Designing a minibinder for an acidic site on a Mucilaginibacter HMA domain

A surface that mixes carboxylates with hydrophobic side chains poses an awkward problem: a binder must cover the nonpolar parts while compensating the charged groups for the water they lose. The target here, an HMA domain-containing protein from an unclassified Mucilaginibacter, has such a surface. All structures and binding outcomes below come from computational prediction, and none has been measured.

Target sequence: MKQVEIFKTNICNANQSDQVIQLLSERFQEYKANFDLDDCDQILRIETAFGVINNAKIKQLLASAGYFCQELPD

Starting minibinder, 87 residues: QELPRMSAAEYAAATRAINRFAPESVRRYFRAILRSLRRGTSVARIRVSAAMRQELGRDLRRLRREGYRDPVSRRALQRIVRAYRRL

This is the structural model for those sequences.
């Protein structure tokens, strides 16, 4: 069963989202990441087929790149 | 996994909005989401391609603009948005 985590961000353009997707792919080879920048919360969606998504490290990675990142509740 | 159930009133309001405003090509997906929310079951089993996810997102934003604006319809659409994000 896949697992999905949803984050609100302040990422607002393709250059920013491409940068973050590259950083995530380098750090977390098992995660699939995509953005919905047209969503009012600038959604980052992370999914994995196996294991548990490490939300704390995702937030730390985005913060280190200068972006806001907060989990959205179910 | 246990999710809060969509109420009968919310379900009816969302069904009317989908039938009135949603393109035929995506209605099956919105109805599947609604059934899961009404039953309190996970949407993770609804299979959707990346292209269809983008189409659902566009149509959901349209529904939010053009759907009913009463409190029941607003709660129902918010529930659908949250479920859509997890597809």
């Amino acid at each position: 069963m896949k697992q999905v985590e949803i984050f609100k961000t302040n990422i607002c353009n393709a250059n920013q989202s491409d940068q973050v997707i590259q950083l995530l792919s380098e750090r977390f080879q098992e995660y699939k990441a995509n953005f919905d920048l047209d969503d009012c919360d600038q959604i980052l969606r992370i999914e994995t087929a196996f294991g548990v998504i490490n939300n704390a490290k995702i937030k730390q990675l985005l913060a280190s790149a200068g972006y806001f990142c907060q989990e959205l509740p179910d | 996994q246990e999710l809060p159930r969509m109420s009968a009133a919310e379900y009816a309001a969302a069904t009317r909005a989908i039938n009135r405003f949603a393109p035929e090509s995506v209605r099956r997906y919105f109805r599947a989401i609604l059934r899961s929310l009404r039953r309190g079951t996970s949407v993770a089993r609804i299979r959707v391609s990346a292209a269809m996810r983008q189409e659902l997102g566009r149509d959901l934003r349209r529904l939010r603009r053009e759907g009913y604006r009463d409190p029941v319809s607003r709660r129902a659409l918010q529930r659908i948005v949250r479920a859509y994000r997890r597809l």

The target's strands contribute Val4, Ile6, Asp36, Ile43 and Arg45 to the site, and its loops add Lys2, Asp38, Asp39, Cys40, Asp41, Leu72, Pro73 and Asp74. Each candidate carries substitutions in the binder and is compared with the reference, the best design so far. The first reference is the starting design, which has no reliably predicted placement on the target.

1. With Arg61→His + Arg85→Asp, predicted binding weakens. These substitutions in helices 3 and 4 make the binder less positive, which may suit an acidic site poorly, but neither design docks reliably enough to show a cause. The reference stays.

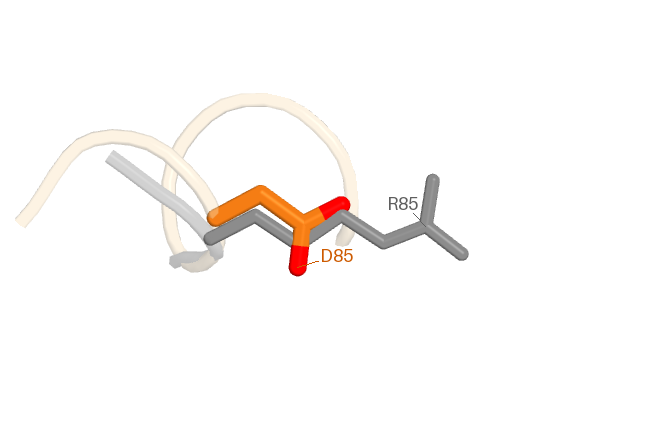
Arg85→Asp with the old binder overlaid on the new pose and no target residue in range; close-ups show old side chains in gray, new ones in orange and target residues in blue. Each close-up shows one of several predicted models, with close polar atoms joined by dashes; the text follows the consensus of the predictions, so the two can differ.

2. For Arg45→Phe + Leu87→Tyr, the computed verdict is destabilizing for binding. Aromatic rings replace a loop arginine and the binder's terminal leucine, but the placement remains uncertain, so no contact explains the decline. Both are dropped.

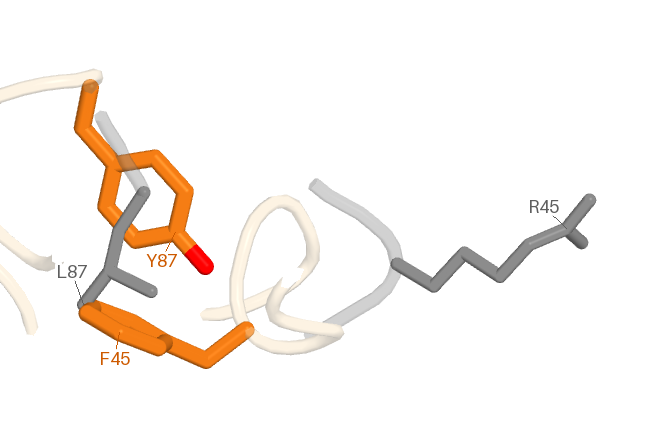
Arg45→Phe + Leu87→Tyr, with the old binder overlaid on the new pose and no target residue in range.

3. Gln54→Arg is expected to leave binding about unchanged. Extra positive charge at this point in helix 3 does not settle the binder onto the target, and the reference keeps its glutamine.

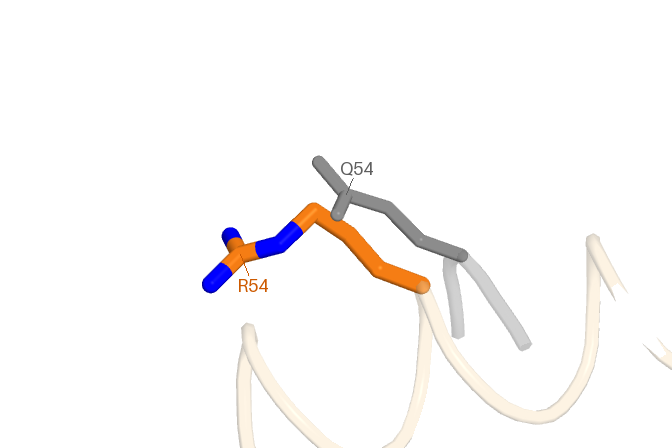
Gln54→Arg, with no target residue near enough to draw.

4. Tyr84→His + Arg85→Gly is unfavorable in the prediction. Glycine tends to loosen a helix and could do so in helix 4, but without a dependable pose neither substitution can be singled out. Neither is kept.

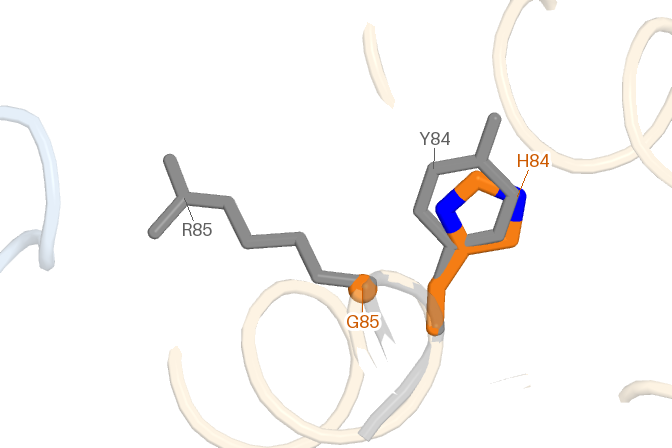
Tyr84→His + Arg85→Gly, with the old binder overlaid on the new pose and no target residue in range.

5. With Arg5→Ser + Arg69→Lys, predicted binding holds roughly steady. Neither the serine, in a binder loop, nor the lysine, in helix 3, touches the target consistently. The reference is unchanged.

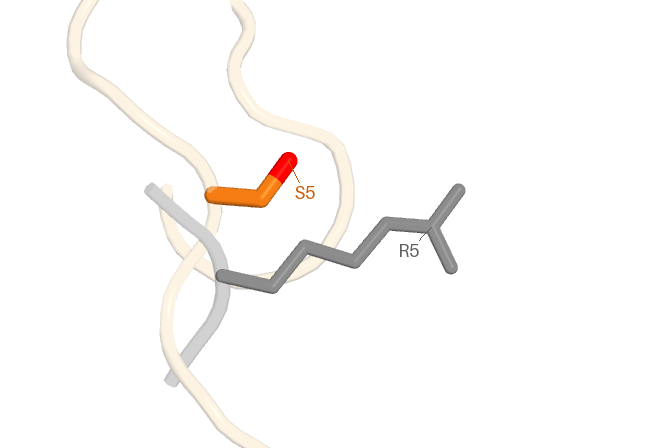
Arg5→Ser, with no target residue nearby.

6. For Ala44→Arg + Arg47→Thr, the modelled verdict is neutral for binding. The pair shifts a positive charge along one binder loop, preserving net charge and leaving the docking unresolved. It is not adopted.

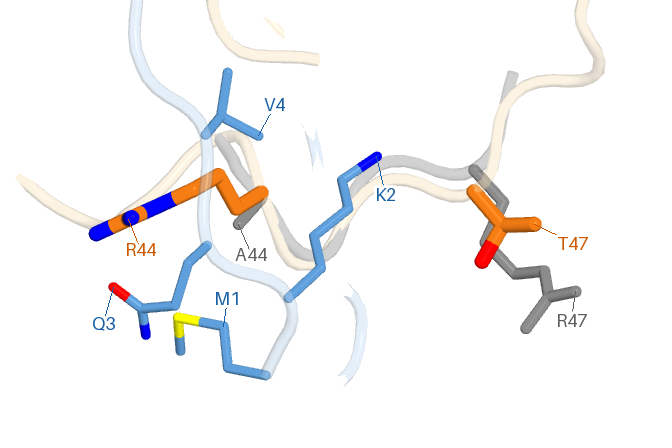
Ala44→Arg + Arg47→Thr, shown with target Met1, Lys2, Gln3 and Val4.

7. Ala44→Val is expected to make little difference to binding. A branched nonpolar side chain at this loop position gives no clearer placement than alanine, so the starting design remains the reference.

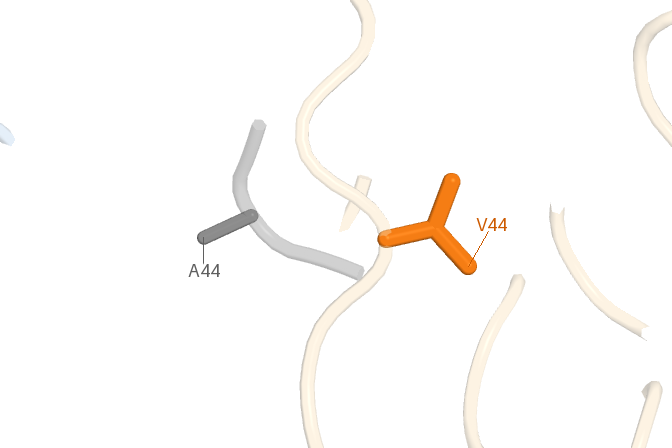
Ala44→Val, with the old binder overlaid on the new pose and no target residue in range.

8. Arg85→His is favorable in the prediction, and the candidate becomes the reference. A defined pose now appears. From helix 4, His85 hydrogen-bonds to target Asp36, packs against Asp36 and Ile43, and makes a backbone hydrogen bond to target Arg45. A compact polar ring plausibly suits this junction of carboxylate and nonpolar surface, where arginine would also bring its charge near the target's Arg45.

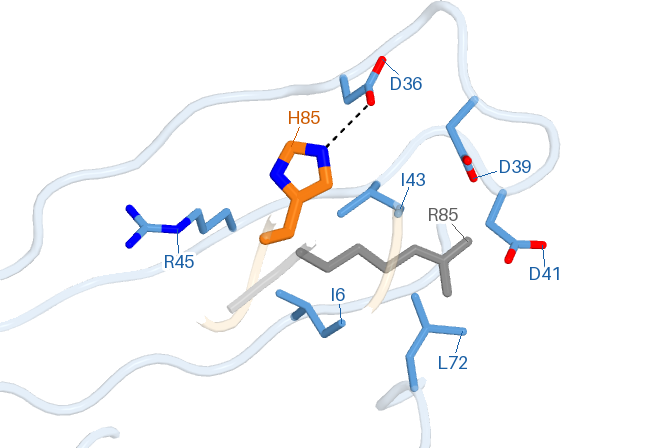
Arg85→His among target Ile6, Asp36, Asp39, Asp41, Ile43, Arg45 and Leu72.

9. With Arg64→Met, predicted binding weakens. In the reference, this helix 3 arginine forms salt bridges with target Asp36 and Asp39, whereas the candidate has no reliable pose. Methionine is long and flexible but uncharged, which suggests that the charge matters here. Arg64 stays.

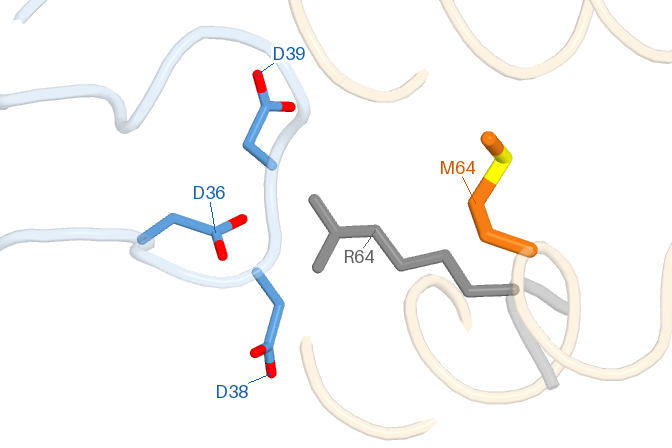
Arg64→Met beside target Asp36, Asp38 and Asp39.

10. For Arg82→Met, the computed verdict is strongly destabilizing for binding. Arg82, in helix 4, lies against target Ile6 and Leu72 and forms a salt bridge with Asp41. Methionine could supply nonpolar surface, yet the pose becomes uncertain, so packing alone seems insufficient. The substitution is rejected.

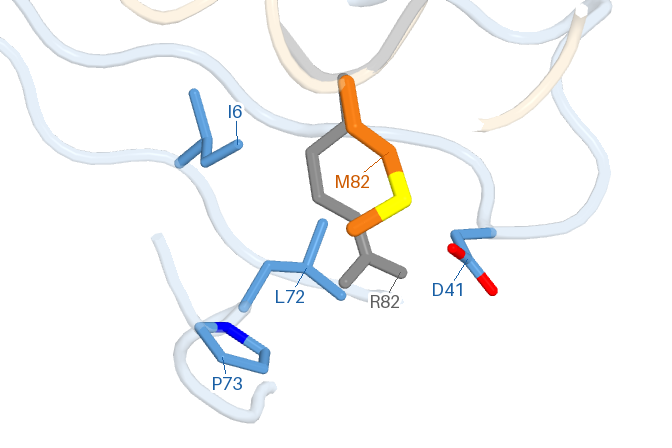
Arg82→Met overlaid on the reference pose, with target Ile6, Asp41, Leu72 and Pro73.

11. Arg82→Glu is expected to weaken binding greatly. Again no dependable pose survives. Glutamate would put a negative charge where arginine pairs with target Asp41, and it offers less hydrocarbon to Ile6 and Leu72. The reference retains Arg82.

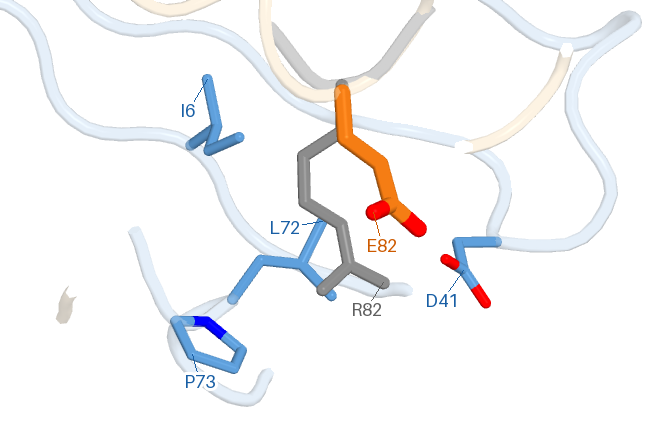
Arg82→Glu overlaid on the reference pose, with target Ile6, Asp41, Leu72 and Pro73.

12. Arg86→Tyr is unfavorable in the prediction. This helix 4 arginine packs against target Ile6 and Asp74, forms a salt bridge with Asp74, and hydrogen-bonds to the backbone of Leu72 and Pro73. Tyrosine lacks both the charge and the array of hydrogen-bond donors, which may be why the docking becomes unreliable. Arg86 stays.

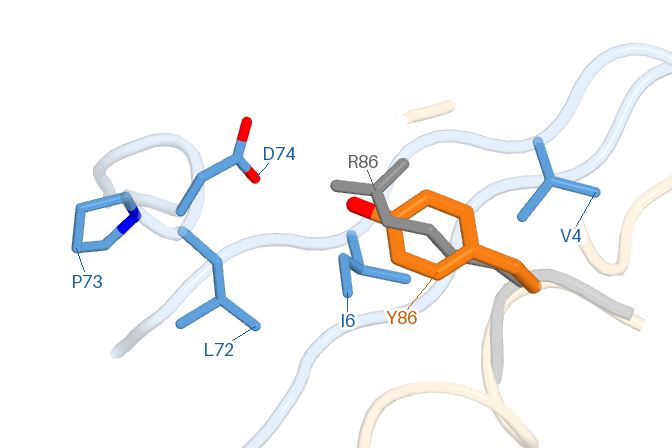
Arg86→Tyr with target Val4, Ile6, Leu72, Pro73 and Asp74.

13. With Leu3→Glu + His85→Arg, predicted binding declines. The binder gives up a loop leucine resting on target Pro73 and the histidine at target Asp36 and Ile43, and its placement turns uncertain. Undoing the gain of candidate 8 could account for this, so the glutamate's own effect is unknown. Neither is kept.

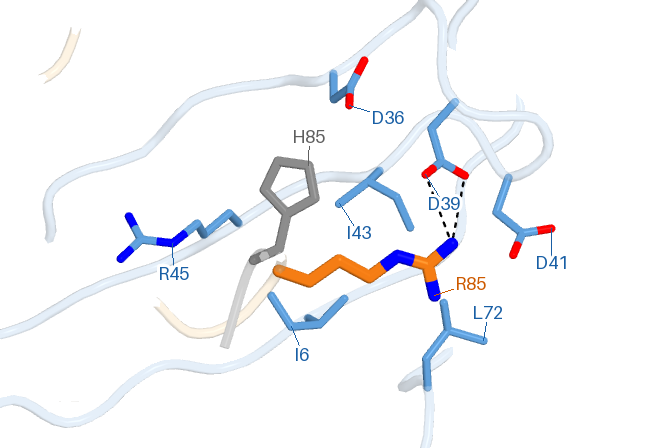
His85→Arg among target Ile6, Asp36, Asp39, Asp41, Ile43, Arg45 and Leu72.

14. For Arg64→Tyr + Arg82→Ala, the modelled verdict is strongly destabilizing for binding. The arginines that pair with target Asp36, Asp39 and Asp41 both go, as does a reliable pose. This agrees with the single substitutions at these positions, though the loss cannot be apportioned. The reference stands.

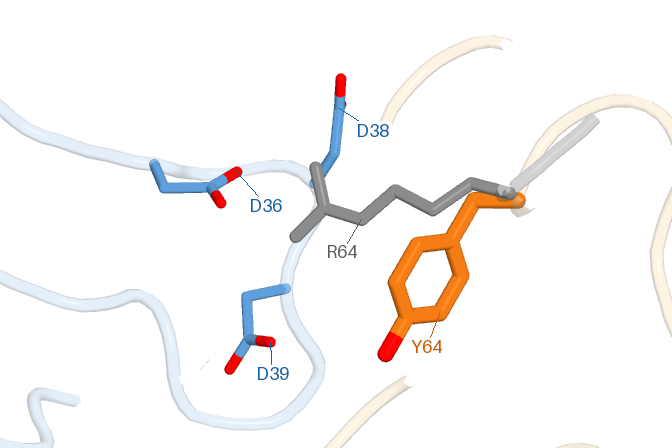
Arg64→Tyr overlaid on the reference pose, with target Asp36, Asp38 and Asp39.

15. Leu3→Ile is expected to strengthen binding greatly, giving a new reference. Leucine rests on target Pro73, whereas isoleucine rests on Asp74. Binder Arg79 also gains packing against Asp74 and a hydrogen bond to its backbone, while binder Arg82 loses touch with target Leu72. Moving the side chain's branch point may seat the target's terminus better, although the contacts only partly explain so large a gain.

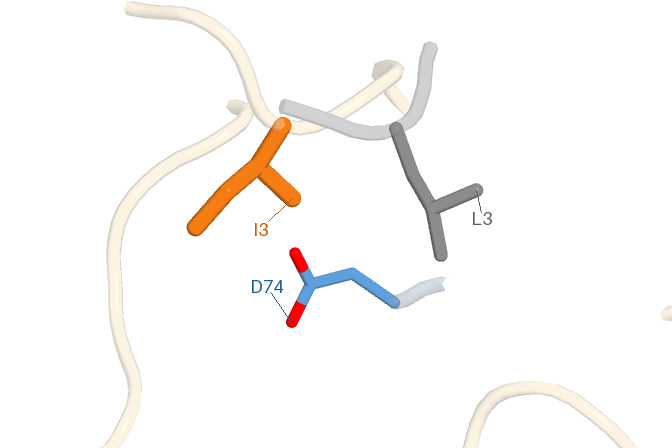
Leu3→Ile beside target Asp74, with the old binder overlaid on the new pose.

16. Phe21→Leu + Gln78→Arg is favorable in the prediction, and both pass into the reference. Binder loop position 21 has no consistent target contact either way. In helix 4, Gln78 only grazes target Asp41, while Arg78 forms a salt bridge with it and packs against Cys40. Binder Arg82 gives up that salt bridge, regains target Leu72, and trades packing on Pro73 for a hydrogen bond to its backbone. Binder Arg53 now touches target Arg45, and binder Arg79 stops packing against target Asp74. Arg78 is the likelier contributor, but it is not tested alone.

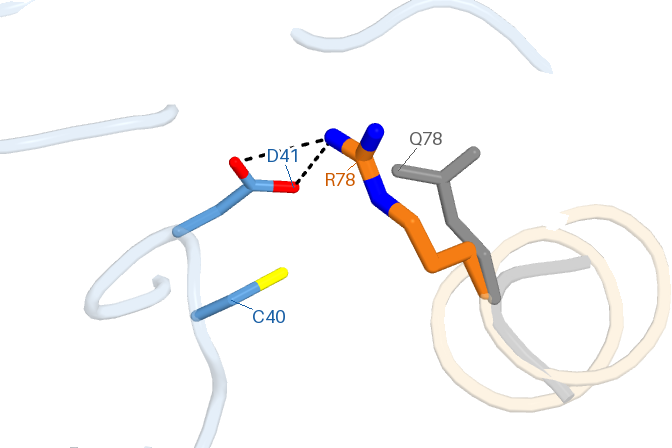
Gln78→Arg beside target Cys40 and Asp41.

17. With Arg39→Asn, predicted binding falls sharply. Neither side chain at this helix 2 position holds a target contact, yet the pose shifts. Binder Arg61 takes over the salt bridge to target Asp36 from Arg64 and packs against Asp36 and Asp38. Binder Ile3 leaves target Asp74, and binder Arg53 leaves target Arg45. The effect appears indirect, perhaps through overall charge or helix arrangement. Arg39 stays.

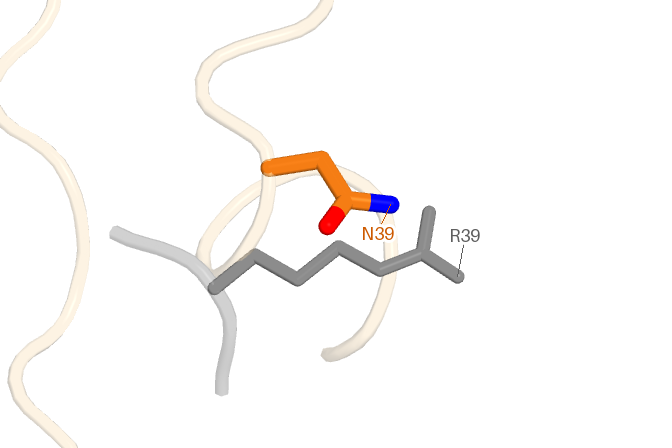
Arg39→Asn, with no target residue near enough to draw.

18. For Asp59→His, the computed verdict is strongly destabilizing for binding. This helix 3 position has no persistent target contact before or after. Elsewhere, binder Arg64 and Arg78 stop packing against target Asp39 and Cys40, respectively, and binder Arg82 loses its hydrogen bond to the backbone of target Asp74. The aspartate may support the binder's own structure, but these contacts do not establish that. It is retained.

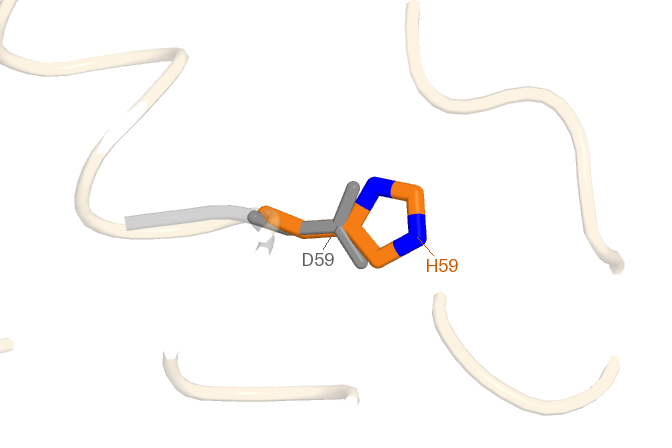
Asp59→His, with the old binder overlaid on the new pose and no target residue in range.

The best design overall is candidate 16, carrying Leu3→Ile + Phe21→Leu + Gln78→Arg + Arg85→His. Its interface is confidently modelled, and its predicted binding is far better than that of the starting design.

Final sequence: QEIPRMSAAEYAAATRAINRLAPESVRRYFRAILRSLRRGTSVARIRVSAAMRQELGRDLRRLRREGYRDPVSRRALRRIVRAYHRL

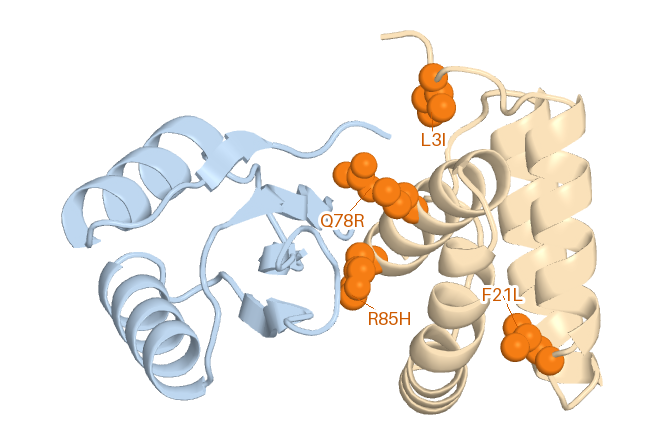
The whole final complex, with the target in pale blue, the binder in pale orange and side chains that differ from the start as orange spheres.

The predictions favor an interface carried mainly by helix 4, with arginines placed to use both their charged tips and their hydrocarbon stems. Binder Arg78 pairs with target Asp41, and Arg86 with Asp74. Binder Arg82 and Arg86 cover the nonpolar patch at target Ile6 and, with Arg79, hydrogen-bond to the target backbone from Leu72 to Asp74. From helix 3, Arg64 engages target Asp36 and Asp39. Binder position 85 favors histidine against target Asp36 and Ile43, and position 3 favors isoleucine against target Asp74. Binder Leu87 adds backbone hydrogen bonds with target Lys2 and Arg45, while binder Arg53 packs near that same Arg45 despite their like charges.

The predictions argue against replacing the binder's arginines at 64, 82 or 86 with the uncharged or acidic residues tried, and against returning arginine to 85. They also favor keeping binder Arg39 and Asp59, since a residue that makes no steady contact with the target can still matter greatly to the modelled interface.